Improving a minibinder against thioredoxin-dependent peroxiredoxin

The target is thioredoxin-dependent peroxiredoxin: MGSSPQLGSTAPDFTLPGGALDGDTFERRDYTLSAARGRAVVLAFYPGDNTAVCTKQLCSYSSGMETFEGLDAQVWGISPQDVDSHESFARTHNLRMPLLADTGRELARTFGVAAPGIGVRRAVFLIDAEGVLRWKHVALLGATFQSLDTLAGHLSGIQTP

The starting minibinder is: SEEMRLKEMFGREYLDGVRNGTLSKKRIAAKMREALGNDEKAFVAAANKYDDMMFPKVRAEEARLAAQ

The predicted pose of the binder on its target:
């Protein structure tokens, strides 16, 4: 497996299909990391739609979207399930962040979070407004996720000189 | 320290599981919870420290096995 990107380097660019629930409409589009310059992006890799830990994680982030917005940041969820699965997941749990489909797991491998026999490891990558990787965490056990408070703390740190 | 003891005990189990094809992440997590008195807050803190410390070791072992 390739290693994950190093802190302080420009995160690998990508374009993936996805969608985000806006009111009653699930708006489908392509998401390109380099098009998000000017705002911080938290990439949240998760193993699968509608699993218990993934649901708790993304519900927590969706309920706290105002905190991310106040820090001039956004969260993109990424998993191997397709956009139709992501729509169902978003509607079932009222998830409002973009959910991106990495169906071939190519992005997970590029970021070093695909593991043989278990698929995608739960991981977060904090990318600043200039596209630089500022913080990351890759879970081995997968029974926990990085809290909103932890992410907000790191995001606050990159906004100060 | 207690944190170092837990990492030593569960790190060996994880690596053995990878090597032998018997890895159960759920079982390791359950044992870690029990060792911490079923204190979920303590478990979350310990699991995060475990992940940070063990990830390079796990990746190295996976690479070693892939090269065999």
């Amino acid at each position: 497996m390739g290693s994950s990107p190093q802190l302080g380097s420009t995160a690998p660019d990508f374009t993936l299909p996805g969608g985000a629930l806006d009111g009653d409409t699930f708006e489908r589009r392509d998401y390109t990391l380099s098009a998000a310059r000017g705002r911080a992006v938290v990439l949240a890799f998760y193993p699968g739609d509608n699993t218990a830990v993934c649901t708790k994680q993304l519900c927590s982030y969706s309920s706290g979207m105002e905190t991310f917005e106040g820090l001039d940041a956004q969260v993109w969820g990424i998993s191997p399930q397709d956009v139709d699965s992501h729509e169902s997941f978003a509607r079932t749990h009222n998830l409002r962040m973009p959910l991106l489909a990495d169906t071939g797991r190519e992005l997970a491998r590029t970021f070093g979070v695909a593991a043989p026999g278990i698929g995608v490891r739960r991981a977060v990558f904090l990318i600043d407004a200039e596209g630089v990787l500022r913080w990351k965490h890759v879970a081995l056990l997968g029974a926990t996720f990085q809290s909103l408070d932890t992410l907000a703390g790191h995001l606050s740190g990159i906004q100060t000189p | 320290s207690e944190e170092m003891r837990l990492k030593e005990m569960f790190g060996r189990e994880y690596l053995d599981g990878v090597r032998n094809g018997t890895l159960s992440k759920k079982r390791i997590a359950a044992k870690m919870r029990e060792a911490l008195g079923n204190d979920e807050k303590a478990f979350v803190a310990a699991a995060n420290k475990y992940d940070d410390m063990m990830f390079p070791k796990v990746r190295a072992e996976e690479a070693r096995l892939a090269a065999q």

All structures and effects on binding described here come from computation, not from experiment.

Problem: What happens when the starting binder takes V44Q, D51H, M54R and E62W, all in helix 3?

Solution: The set is predicted to impair binding severely. The binder's Asp51 had rested against target His137, Ala139 and Leu140 and hydrogen-bonded to the Leu140 backbone. Binder Glu62 had formed a salt bridge with target Arg121, Val44 had met target Thr144, and Met54 had grazed target Leu140. Losing both acids may be costly, but no mutation is isolated. The starting design remains the running best.

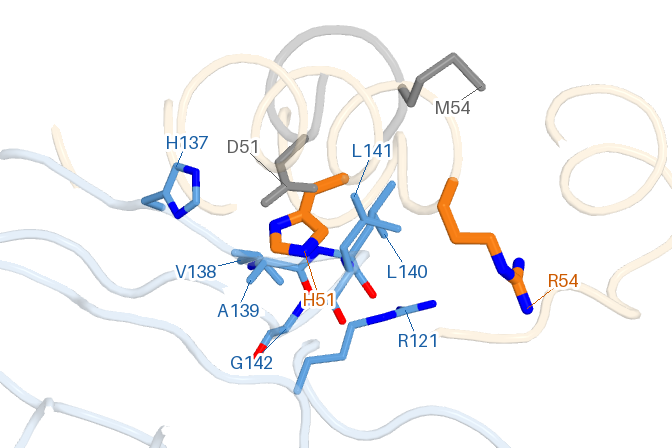
D51H and M54R laid onto the earlier pose near target His137 and Leu140, with old side chains gray, new ones orange and target residues blue. These views use one predicted model apiece and draw its polar contacts as dashes; the text follows the consensus of the predictions, so the two can differ.

Problem: How does V58S, in helix 3, fare on its own?

Solution: It is predicted to destabilize the complex greatly and is dropped. Binder Val58 had packed against target Leu140, and the variant cannot be placed reliably. Serine is smaller and polar, so it probably covers that leucine poorly.

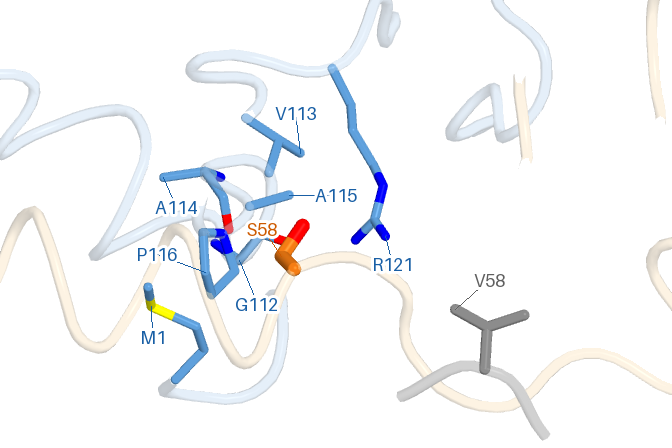
V58S laid onto the earlier pose, near target Gly112, Ala115 and Arg121.

Problem: What does Y14F do in helix 1?

Solution: This mutation is predicted to impair binding, so tyrosine stays. Binder Tyr14 had lain against target Leu140 and Leu141. Phenylalanine keeps the ring, so that packing alone does not explain the loss. The hydroxyl seems to matter, though the variant's position is too uncertain to show how.

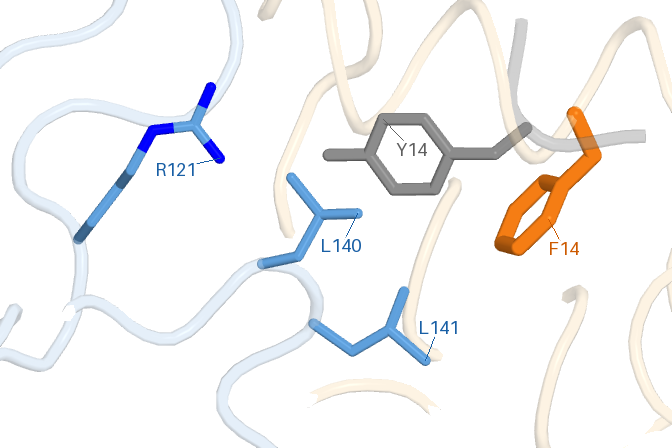
Y14F beside target Arg121, Leu140 and Leu141.

Problem: What is the effect of Y50L in helix 3?

Solution: Leucine is predicted to impair binding sharply and is not kept. The ring of binder Tyr50 had contacted target Leu141, and no dependable arrangement emerges without it. Leucine is also hydrophobic, which suggests that the site needs the reach or flat face of an aromatic ring.

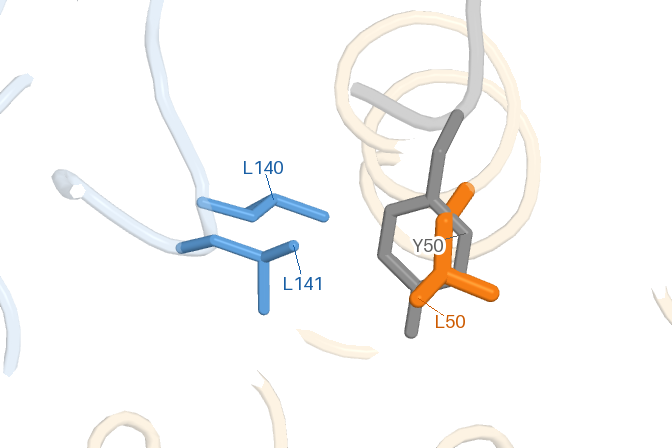
Y50L laid onto the earlier pose, with target Leu140 and Leu141.

Problem: How does R33M in helix 2 work alongside A47K, V58L and E62Q in helix 3?

Solution: Together they are predicted to destabilize the complex severely, and the running best stands. Binder Arg33 and Ala47 had only brushed target Ala143 and Thr144, respectively. Glutamine at binder position 62 cannot keep the salt bridge to target Arg121, and leucine at 58 may fit target Leu140 less well than valine. Their shares of the loss are unknown.

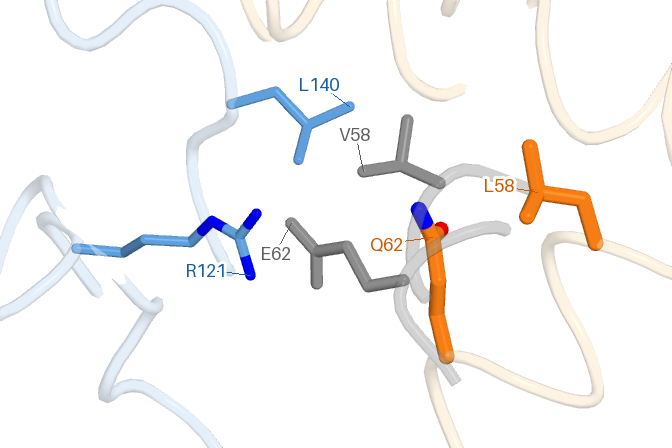
V58L and E62Q laid onto the earlier pose, with target Arg121 and Leu140.

Problem: What follows from Y50W in helix 3?

Solution: Tryptophan is predicted to improve binding greatly, and this design becomes the running best. Where binder Tyr50 packed against target Leu141 alone, Trp50 reaches both Leu140 and Leu141. Its broader ring probably buries more of this hydrophobic loop, consistent with the poor showing of the smaller leucine.

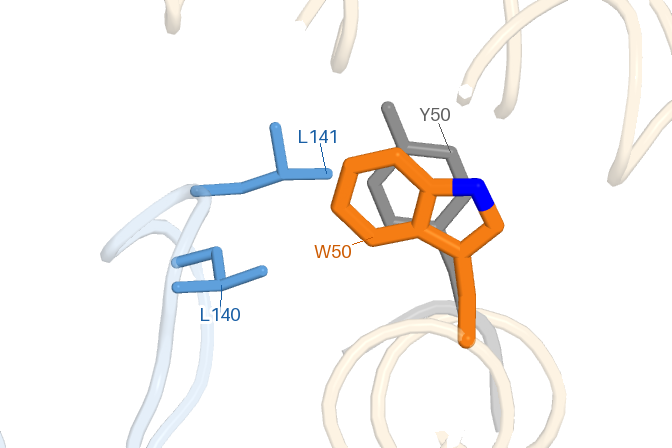
Y50W beside target Leu140 and Leu141.

Problem: What comes of K25L in helix 2 with F43T, V44H and V58Y in helix 3?

Solution: The combination is predicted to impair binding heavily and is discarded. Binder Lys25 had contacted target Leu141, Phe43 had covered target Ala143 and Thr144, and Val58 had met target Leu140, while Val44 was marginal. Removing a ring at 43 could leave a gap and adding one at 58 could crowd the interface, but there is no trustworthy structure to check.

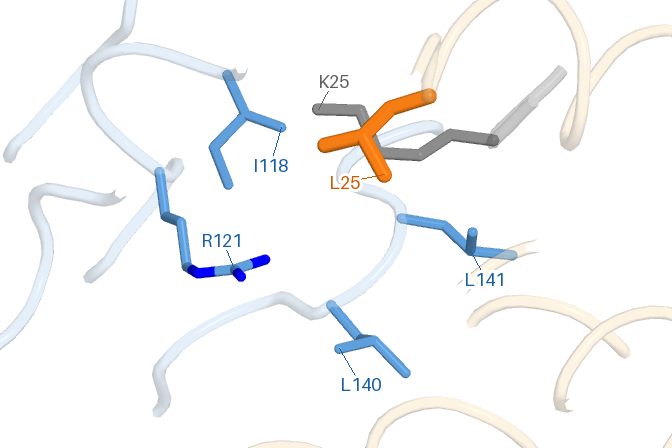
K25L near target Ile118, Leu140 and Leu141.

Problem: How does the binder respond to K25P, at the start of helix 2?

Solution: Proline is predicted to stabilize the complex and joins Trp50 in the running best. Binder Pro25 packs against target Leu141 as lysine did. Elsewhere, binder loop residue Leu23 gains contact with target Ile118, and binder Asp51 with target Leu140. Proline often suits a helix's first turn and may steady the neighboring loop.

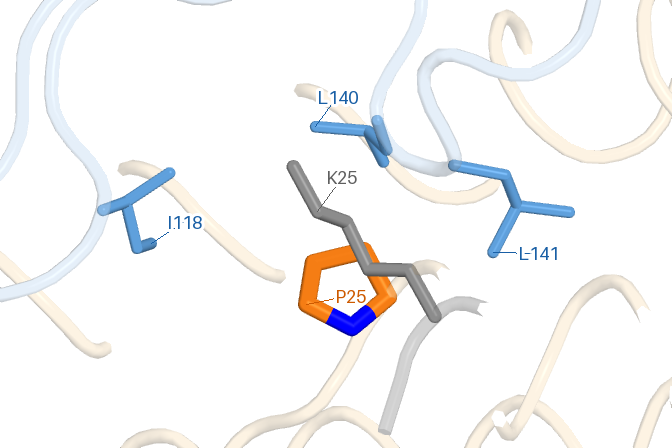
K25P with target Ile118, Leu140 and Leu141.

Problem: What does R59Q do in helix 3?

Solution: It is predicted to leave binding about the same and is not adopted. Binder Arg59 had hydrogen-bonded to the backbone of target Gly2 and leaned on Gly112, whereas Gln59 only skims target Ser3, Ser4 and Gly112. A bond to a potentially mobile chain end may be worth little.

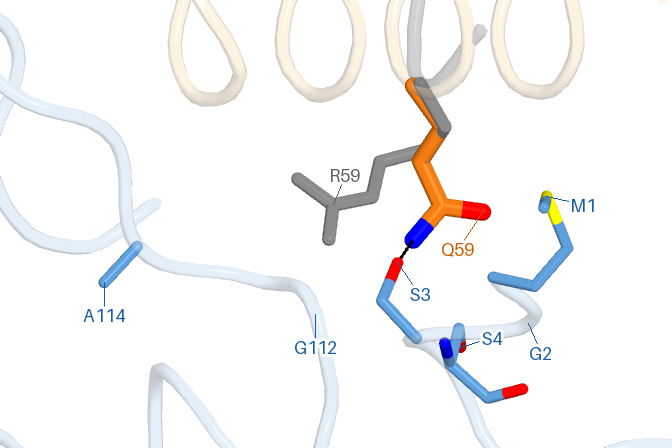
R59Q near target Gly2, Ser3, Ser4 and Gly112.

Problem: What is the result of W50R in helix 3?

Solution: Arginine is predicted to destabilize the complex drastically, so tryptophan remains. Binder Trp50 had spanned target Leu140 and Leu141, and the variant has no clear placement. Arginine is long, but its charged tip is presumably a poor partner for two leucines.

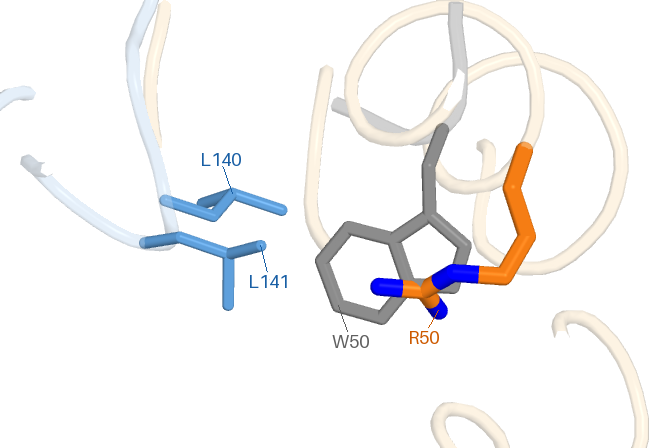
W50R laid onto the earlier pose, with target Leu140 and Leu141.

Problem: How do A29L and M32F in helix 2 fare with N48D and F55D in helix 3?

Solution: They are predicted to impair binding greatly, and none is kept. Binder Ala29 and Met32 had contacted target Leu141, Asn48 had hydrogen-bonded to target Thr144 and Gln146, and Phe55 had lain against target Ser4, Val138 and Leu140. Crowding around Leu141 and a new charge on a hydrophobic surface are both plausible causes that this trial cannot separate.

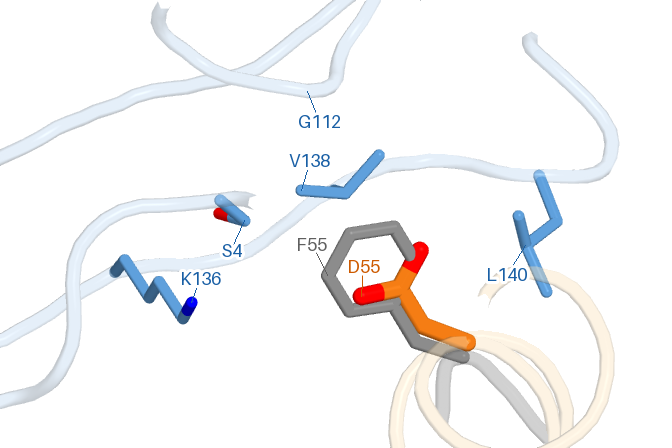
F55D laid onto the earlier pose, near target Ser4, Val138 and Leu140.

Problem: What happens with V58A in helix 3?

Solution: Alanine is predicted to destabilize the complex severely, leaving the running best unchanged. Binder Val58 had rested on target Leu140, and the variant finds no convincing fit. Since nonpolar alanine fails as serine did, lost bulk is a likelier explanation than polarity alone.

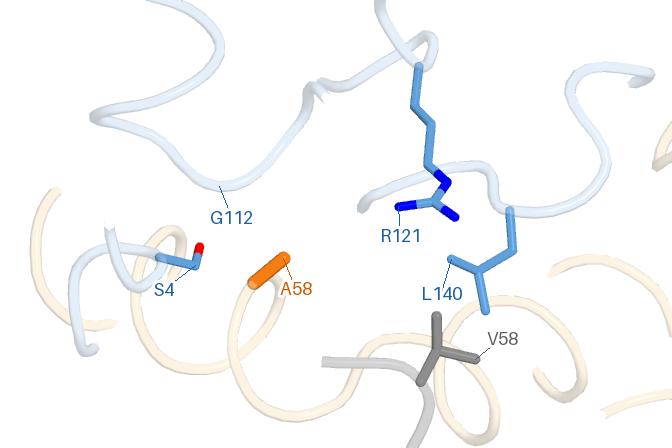
V58A laid onto the earlier pose, near target Arg121 and Leu140.

Problem: What do K26Y in helix 2 and F43R, D51P and E62Q in helix 3 do together?

Solution: This set is predicted to impair binding sharply and is rejected. Binder Lys26 had hardly reached target Leu141, but the other mutations remove the ring on target Ala143 and Thr144, the acid bonded to target His137 and the Leu140 backbone, and the charge paired with target Arg121. A proline in mid-helix may also distort the binder. No single cause can be assigned.

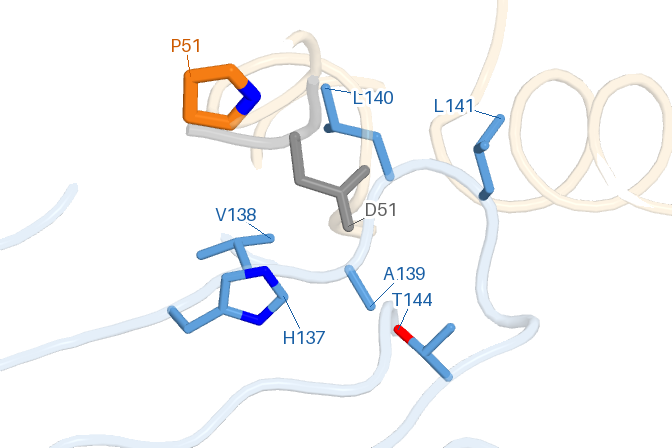
D51P laid onto the earlier pose, near target His137, Ala139 and Leu140.

Problem: What is the effect of K7L in helix 1, D39S in a loop, and A46F and R59Q in helix 3?

Solution: The group is predicted to improve binding, and all four enter the running best. Binder positions 7, 39 and 46 have no lasting target contact before or after, and Gln59 gives up the hydrogen bond to target Gly2. Binder Asp51 shifts some packing from target Leu140 to Val138, while binder Val44 loses its packing against target Thr144. These contacts do not explain the gain. R59Q alone was neutral, so the others may help through the binder's own fold.

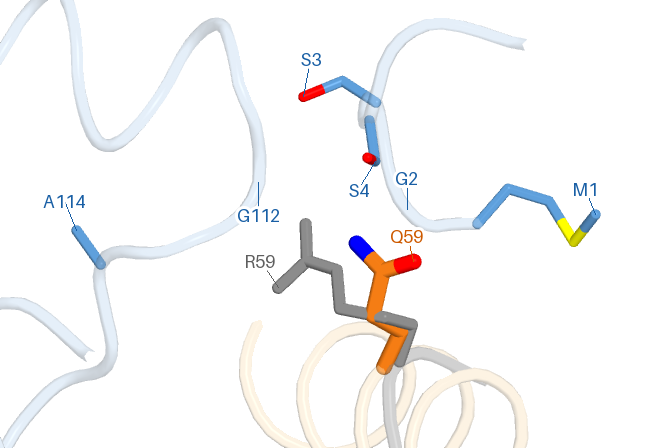
R59Q beside target Gly2, Ser3, Ser4 and Gly112.

Problem: How does A47Q in helix 3 affect the complex?

Solution: Its predicted stability is essentially unchanged, and alanine stays. Binder Ala47 had just grazed target Thr144, whereas Gln47 hydrogen-bonds to it and packs against target Leu141. The cost of ordering a flexible polar side chain and stripping its water may cancel the benefit.

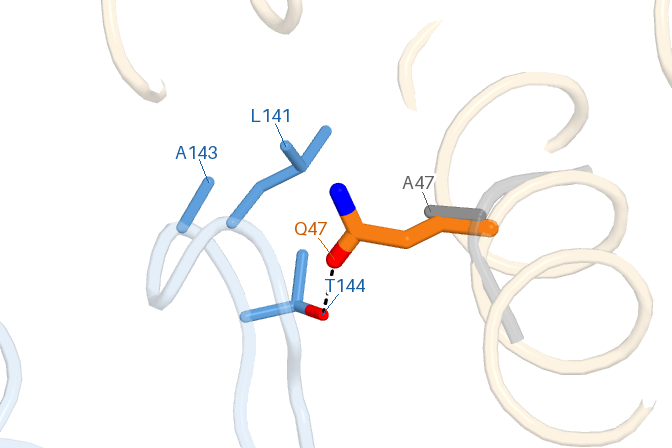
A47Q with target Leu141, Ala143 and Thr144.

Problem: What results from A47S, N48Y, D51N and M54I, all in helix 3?

Solution: The mutations are predicted to destabilize the complex and are set aside. Binder Tyr48 trades the hydrogen bond with target Gln146 for one to the Phe145 backbone. Binder Asn51 bonds to the backbone of target Val138 and Leu140 but no longer to His137. Binder Ser47 stays peripheral, and Ile54 and Phe55 gain packing on target Leu140. Meanwhile binder Ala29, Phe43 and Phe55 lose contact with target Leu141, Thr144 and Ser4, respectively. The losses apparently outweigh the gains.

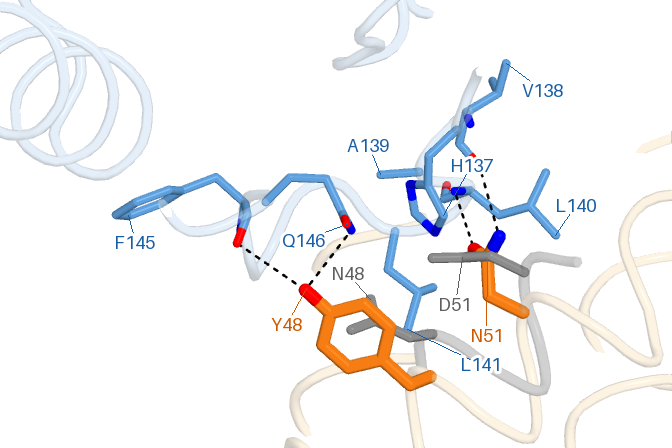
D51N and N48Y near target His137, Val138, Leu140, Phe145 and Gln146.

Problem: How do A47H, N48L, V58Q and Q59E in helix 3 fare?

Solution: They are predicted to impair binding severely, so the running best holds. Binder His47 adds contacts with target Leu141, Ala143 and Thr144, Gln58 still meets target Leu140, and Glu59 touches target Ser3. However, binder Leu48 cannot hydrogen-bond to target Gln146, Tyr14 loses hydrogen bonds to target Arg121 and the Leu140 backbone, and Ala29 parts from target Leu141. Changes so far along the chain suggest that the whole binder sits differently.

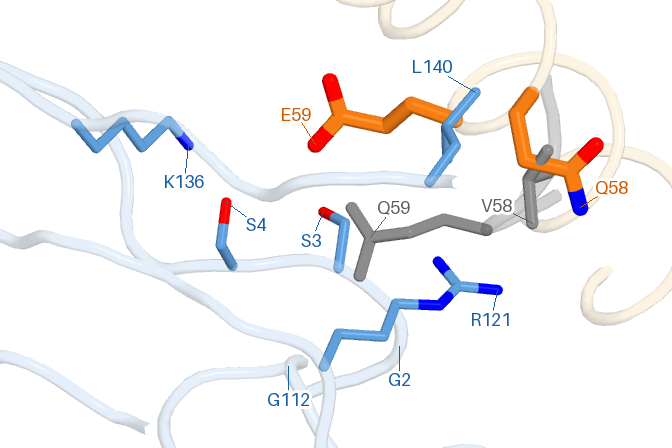
Q59E and V58Q near target Ser3, Arg121 and Leu140.

The best design overall carries K7L, K25P, D39S, A46F, Y50W and R59Q. It is predicted to bind far better than the starting design, with a confidently modelled interface.

Its sequence is: SEEMRLLEMFGREYLDGVRNGTLSPKRIAAKMREALGNSEKAFVAFANKWDDMMFPKVQAEEARLAAQ

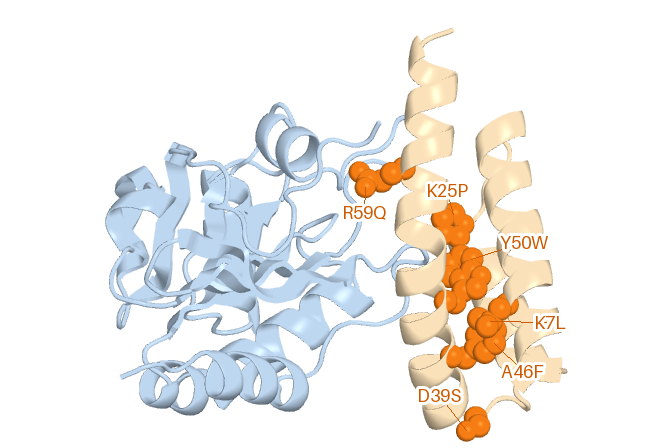
The whole final complex, with the target pale blue, the binder pale orange and side chains that differ from the start as orange spheres.

The predictions favor a binder that wraps the target's Leu140 and Leu141 in well-fitted hydrophobic side chains. Single mutations support a broad aromatic ring at binder position 50, with tryptophan the best tried, along with valine at 58, tyrosine at 14 and proline at 25. Binder Ile28, Ala29 and Met32 complete the pocket for target Leu141, while binder Phe43 and Phe55 cover the flanking surface.

Around this core, the favored designs keep binder Asp51 bonded to target His137 and the Leu140 backbone, Asn48 bonded to target Gln146, and Glu62 paired with target Arg121, although these positions were changed only in groups. Glutamine makes little difference at binder position 47 or 59. The predictions argue against shrinking the binder's Val58, putting leucine or arginine at 50, removing the Tyr14 hydroxyl, or giving up established hydrogen bonds for extra packing.